The target is a helix-turn-helix domain-containing protein from Lactobacillus. Its site is a mostly helical surface where hydrophobic side chains lie among polar and charged ones.

Target sequence: MKIGQALKEERQKLGLTQEQMIKGIINKGHYSKIERGLESTSIDTLFRILLKHHIDISDFFNKVKDN

The binder is a nanobody, which starts as: QVQLQESGGGLVQAGGSLRLSCAVSGSLSSYNIMGWYRQAPGKQREFVASILSSGYAYYRDSVKGRFTISRDNAKNTVYLQMNSLKPEDTAVYYCNAIEITSYDYGEFYNYWGQGTQVTVSS

Co-folded model of the target and the binder:
């Protein structure tokens, strides 16, 4: 699974809007492109999003690993 | 081989303080995130604190304001300063490191120390 899709799934599981997911970290327009796989994000920014919402980093990256 | 070695655990009275250390083999800058987890008898391992290579720190709500995570790149060491300790903080504390090897393919290494016992008596 690509990072953007994994982020979208975690956000939807939590019932959050895109703005709620990233408030105080990046802007919504940038995040919308990240979810659609149109832009990448830095590892630091990704971790800030995951930690903000208490998403386990190892579990998240296990979802990203396709194989 | 990556090695994480915790130290600084022990027995302390409630209200006391301890400072845990995690010494990392090689360079601390090689790890995207360092963290502390804890496990009390009969409970699942739980997140305590983490620090990104950028210096941003995150805490479990129950320790926020009492615990401080920090890193010293020159000494290749991560610290957990634990203040105002409570009996509920009693656990084995584990150091954790994550190294991302392929961001786009979700490839990473997850490293764990052997743990250090913290016991808080009332």
């Amino acid at each position: 699974m690509k990072i953007g899709q994994a982020l979208k799934e975690e956000r939807q599981k939590l019932g959050l809007t895109q703005e709620q997911m990233i408030k105080g970290i990046i802007n919504k327009g940038h995040y919308s492109k990240i979810e659609r796989g149109l832009e990448s994000t830095s590892i630091d920014t990704l971790f800030r999003i995951l930690l903000k919402h208490h998403i386990d980093i190892s579990d998240f990256f296990n979802k990203v690993k396709d194989n | 081989q990556v090695q994480l070695q915790e130290s600084g655990g022990g027995l302390v009275q409630a209200g006391g303080s301890l400072r845990l250390s995690c010494a990392v083999s090689g360079s601390l800058s090689s790890y995207n995130i360092m963290g502390w987890y804890r496990q009390a008898p009969g409970k699942q391992r739980e997140f305590v604190a983490s620090i990104l290579s950028s210096g941003y720190a995150y805490y479990r709500d129950s320790v926020k304001g009492r615990f401080t995570i920090s890193r010293d790149n020159a000494k290749n060491t991560v610290y957990l300063q634990m203040n105002s300790l409570k009996p509920e903080d009693t656990a084995v504390y584990y150091c954790n490191a994550i190294e991302i090897t392929s961001y786009d393919y979700g490839e990473f290494y997850n490293y764990w120390g052997q743990g250090t016992q913290v016991t808080v008596s009332s």

Numbering runs sequentially along each chain and follows no antibody scheme. All structures and binding outcomes here are computer predictions, not measurements.

At the outset, the binder's three recognition loops, CDR1, CDR2 and CDR3, all meet target Phe47. CDR2 also reaches target Asp44, Arg48 and Leu51, while CDR3 covers a patch that includes Ile3, Ile43, Ile57 and Phe61. Each round alters the working design, the best so far, and is compared with it.

Round 1 changes CDR2 leucine 52, which rests against target Asp44 and Phe47, to arginine. Once this replacement is made, the predicted interaction is severely undermined, and leucine stays. The variant cannot be placed reliably on the target. A long, charged side chain probably fits poorly beside Phe47, even with an aspartate nearby.

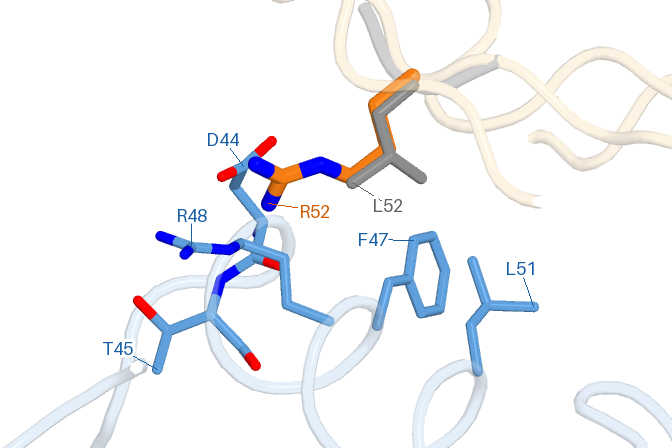
Leucine 52 (gray) to arginine (orange), overlaid on the earlier pose, with target Asp44, Phe47, Arg48 and Leu51 (blue). Only one of the repeated predictions is pictured each time, with dashes for its possible hydrogen bonds; the text follows the consensus of the predictions, so the two can differ.

Round 2 makes three CDR3 replacements: isoleucine 98 to phenylalanine, isoleucine 100 to valine and tyrosine 105 to arginine. Ile98 touches target Ile57; Ile100 touches Ile43, Phe47 and Phe61; Tyr105 grazes Val64 and Lys65. The predicted outcome is a gain of affinity, and all three enter the working design.

Phe98 now reaches target Phe47 and Ser58 as well as Ile57, while Val100 and Arg105 keep their predecessors' partners. Binder Leu52 also gains target Leu51. The larger ring at 98 may fill the hydrophobic surface better, but no single replacement can be credited.

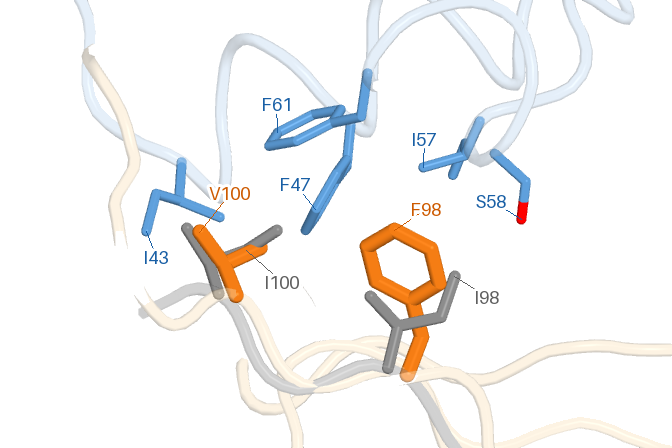
Isoleucine 98 to phenylalanine and isoleucine 100 to valine, with target Ile43, Phe47, Ile57, Ser58 and Phe61.

Round 3 changes CDR3 glycine 106, which skims target Phe61, Val64 and Lys65, to serine. This appears to impair modelled binding, and glycine stays. Serine brushes only Val64. Binder Phe98 trades target Ser58 for Phe61, while binder Leu52 and Val100 lose Leu51 and Phe47, respectively. Glycine may permit a loop shape that serine disturbs.

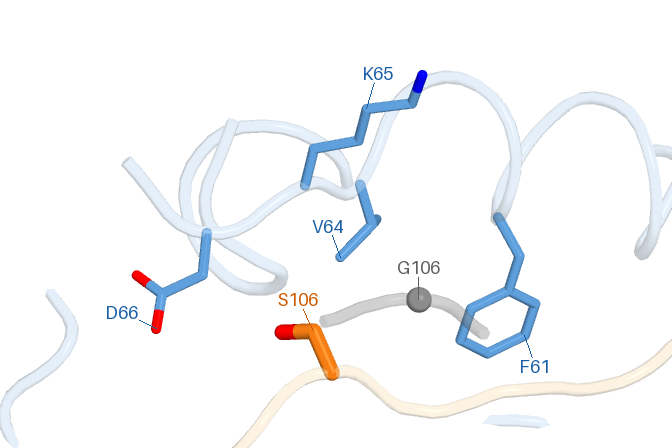
Glycine 106 to serine, with target Phe61, Val64 and Lys65.

Round 4 changes CDR2 tyrosine 58, which lies against target Leu51, to aspartate. The predicted affinity is seemingly about the same, so tyrosine stays. Aspartate still meets Leu51, as binder Ile33 now does, suggesting that the ring is dispensable.

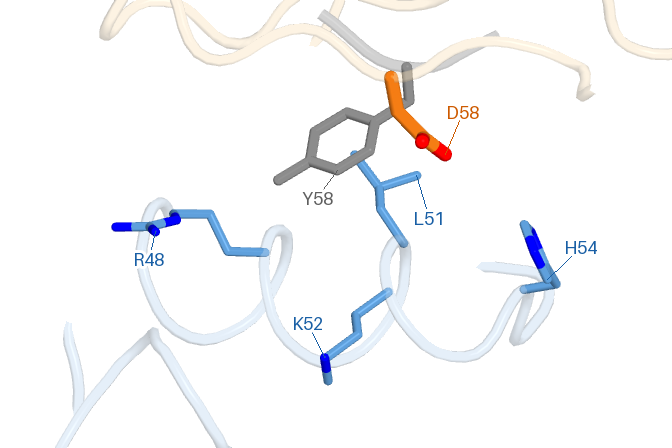
Tyrosine 58 to aspartate, with target Arg48, Leu51 and Lys52.

Round 5 changes CDR3 phenylalanine 108, which covers target Ser58, Phe61 and Asn62, to isoleucine. Against the working design, its computed binding is judged worse, and it is dropped. Isoleucine retains only Phe61. Binder Ile33 gains target Leu51, but binder Phe98 and Val100 lose Phe47 and Phe61, respectively. Hydrophobicity alone apparently cannot substitute for the ring's breadth.

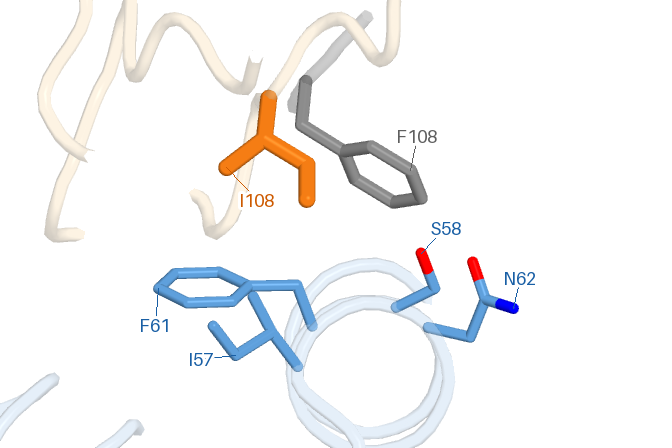
Phenylalanine 108 to isoleucine, with target Ser58, Phe61 and Asn62.

Round 6 changes CDR3 aspartate 104, in faint contact with target Val64, to tyrosine. With this replacement made, the predicted interaction is essentially preserved, and aspartate stays. Tyrosine only brushes target Ile3, Ser40 and Val64, probably too lightly to matter.

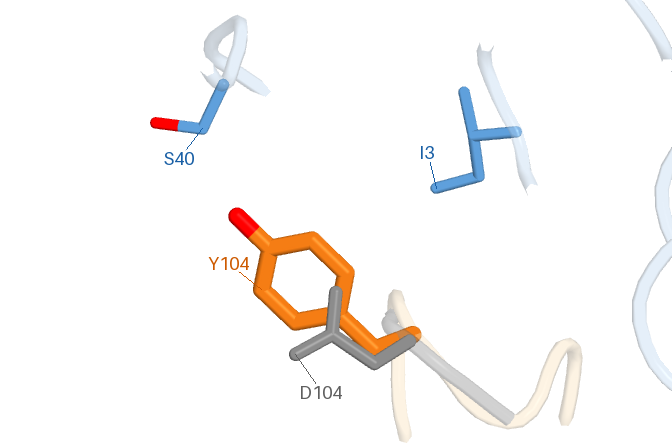
Aspartate 104 to tyrosine, with target Ile3 and Ser40.

Round 7 changes binder phenylalanine 108, still against target Ser58, Phe61 and Asn62, to proline. The prediction is a loss of affinity, so phenylalanine remains. Proline touches target Phe61 and Lys65; binder Tyr103 gains target Ser40, and binder Val100 loses Phe47. Like isoleucine, proline gives up Ser58 and Asn62, again suggesting that the ring's reach matters.

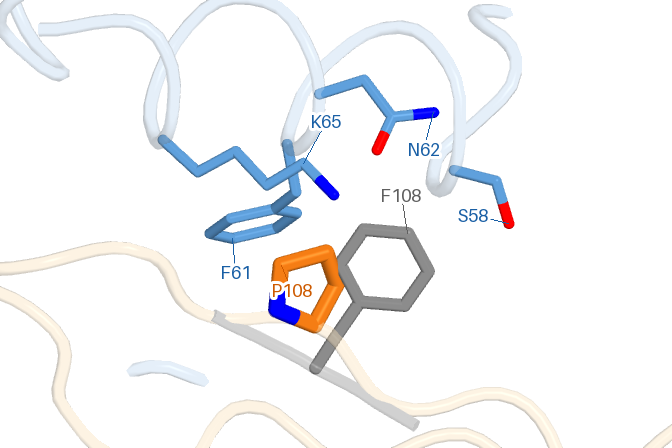
Phenylalanine 108 to proline, with target Ser58, Phe61, Asn62 and Lys65.

Round 8 changes CDR2 tyrosine 56, which leans on target Arg48, to isoleucine. This appears to have no appreciable effect on predicted binding and is not adopted. Isoleucine also meets Arg48, so the contact seems not to require an aromatic ring.

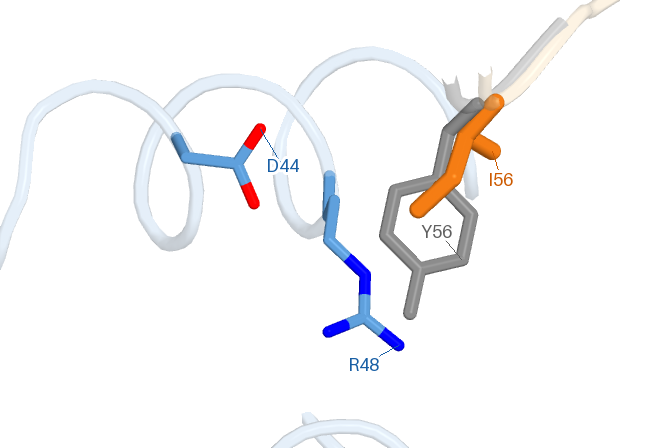
Tyrosine 56 to isoleucine, with target Asp44 and Arg48.

Round 9 changes the same tyrosine 56, beside target Arg48, to phenylalanine. Modelled affinity seems to match that of the working design, and tyrosine stays. The Arg48 contact persists, implying that the hydroxyl adds little.

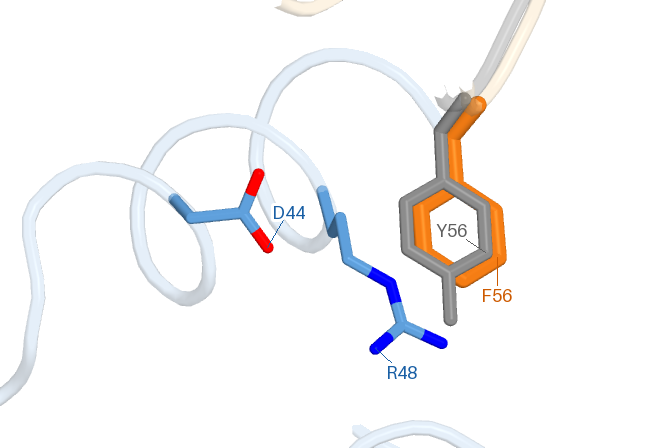
Tyrosine 56 to phenylalanine, with target Asp44 and Arg48.

Round 10 changes CDR1 asparagine 32, currently touching target Phe47, to lysine. The variant's predicted binding is judged worse, and asparagine stays. Lysine reaches both Ile43 and Phe47, but binder Val100 loses target Phe47 and Phe61, and binder Phe98 trades Ser58 for Phe61. A long, charged residue here may unsettle its neighbors' packing.

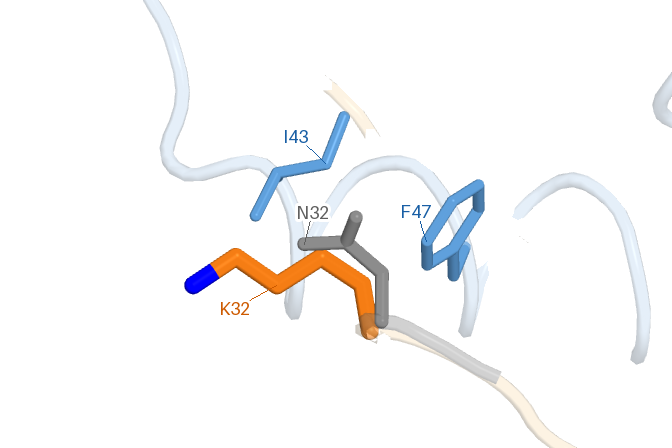
Asparagine 32 to lysine, with target Ile43 and Phe47.

Round 11 changes CDR3 tyrosine 109, which has no lasting contact with the target, to glutamate. After the replacement, the computed interaction is much as before, and tyrosine is retained. Glutamate finds no stable partner either, which probably explains the tolerance.

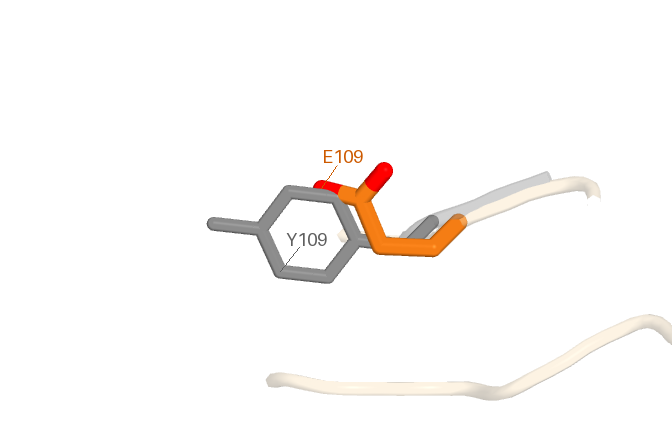
Tyrosine 109 to glutamate, with no target residue near enough to show.

Round 12 changes CDR3 tyrosine 103 to leucine. The tyrosine sits against target Ile3, Ile43 and Leu46 and forms a hydrogen bond to the backbone of Thr41. The predicted result is a gain of affinity, and Leu103 joins the working design.

Leucine gives up the hydrogen bond and Leu46, keeps Ile3 and Ile43, and adds target Phe61, which binder Phe98 now touches too. A better nonpolar fit plausibly outweighs the lost bond, since polar groups must shed water before they can pair.

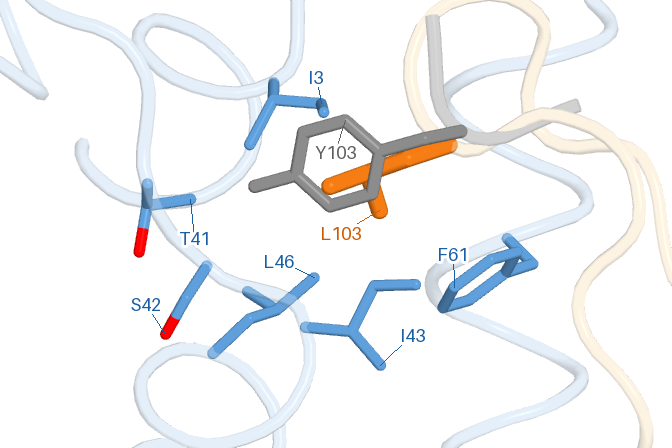
Tyrosine 103 to leucine, with target Ile3, Thr41, Ile43, Leu46 and Phe61.

Round 13 changes binder tyrosine 58, still on target Leu51, to asparagine. This appears to leave predicted binding about level and is not kept. Asparagine maintains the contact, as aspartate does, so the position seems undemanding.

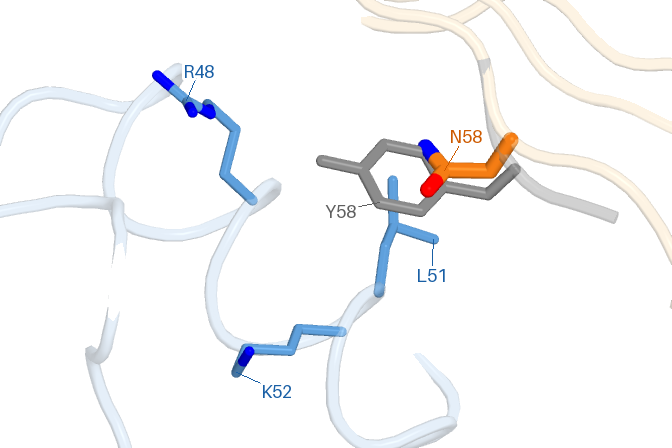
Tyrosine 58 to asparagine, with target Arg48, Leu51 and Lys52.

Round 14 repeats glycine 106 to serine, now with Leu103 in the loop; the glycine still skims target Phe61, Val64 and Lys65. Computed affinity is seemingly lower, and glycine stays. Serine grazes Val64 and Lys65, and binder Phe108 loses target Ser58. A setback in both backgrounds supports the idea that the loop needs glycine's small size or flexibility.

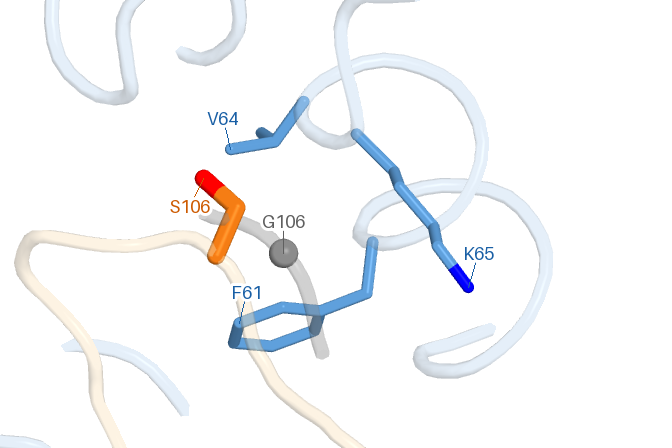
Glycine 106 to serine, with target Phe61, Val64 and Lys65.

Round 15 changes CDR1 isoleucine 33, which at this stage contacts target Leu51, to leucine. Its modelled binding is judged better, and Leu33 is carried forward. Leucine holds Leu51 and adds target Phe47. The two side chains are isomers, so the benefit probably comes from shape, with the branch sitting farther from the backbone.

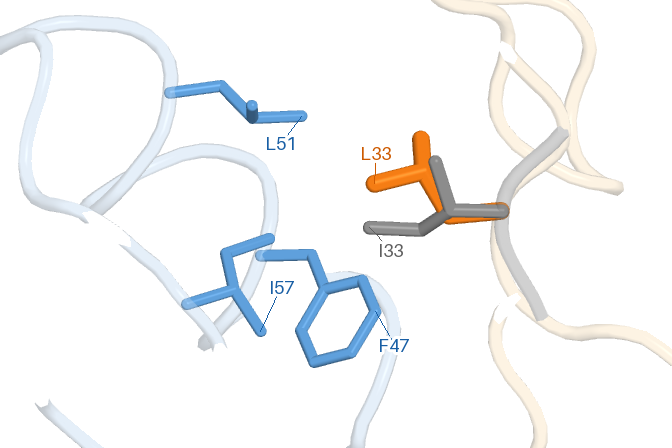
Isoleucine 33 to leucine, with target Phe47, Leu51 and Ile57.

Round 16 changes binder aspartate 104, now brushing target Ile3 and Val64, to glutamate. Once it is made, the predicted interaction is largely preserved, and aspartate stays. Glutamate makes the same faint contacts, consistent with a peripheral position.

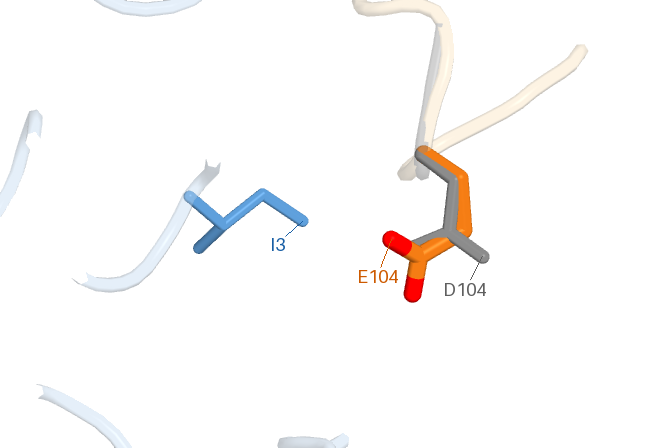
Aspartate 104 to glutamate, with target Ile3.

The best design overall comes from round 15 and carries Leu33, Phe98, Val100, Leu103 and Arg105. It is predicted to bind far better than the starting nanobody, although confidence in its modelled interface is moderate.

Final sequence: QVQLQESGGGLVQAGGSLRLSCAVSGSLSSYNLMGWYRQAPGKQREFVASILSSGYAYYRDSVKGRFTISRDNAKNTVYLQMNSLKPEDTAVYYCNAFEVTSLDRGEFYNYWGQGTQVTVSS

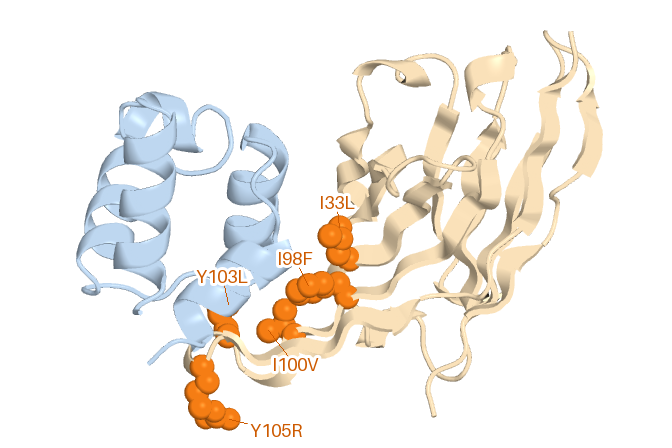
The final complex, with the target pale blue, the binder pale orange and the changed side chains as orange spheres.

For this target, the predictions favor well-fitted nonpolar side chains over Ile3, Ile43, Phe47, Leu51, Ile57 and Phe61. On the binder, that means leucines at 33 and 52 against target Phe47 and Leu51, leucine at 103 against Ile3, Ile43 and Phe61, and phenylalanine at 108 across Ser58, Phe61 and Asn62. Binder Phe98 and Val100 cover the center, though they are supported only as a set with Arg105. Binder Ser54 and Asn110 supply modelled hydrogen bonds to target Asp44 and Ser58, respectively, but their importance is untested.

Binder positions 56, 58, 104 and 109 accept the replacements tried without clear predicted benefit. The predictions favor keeping glycine at 106, and they disfavor isoleucine or proline at 108, lysine at 32 and, most strongly, arginine at 52.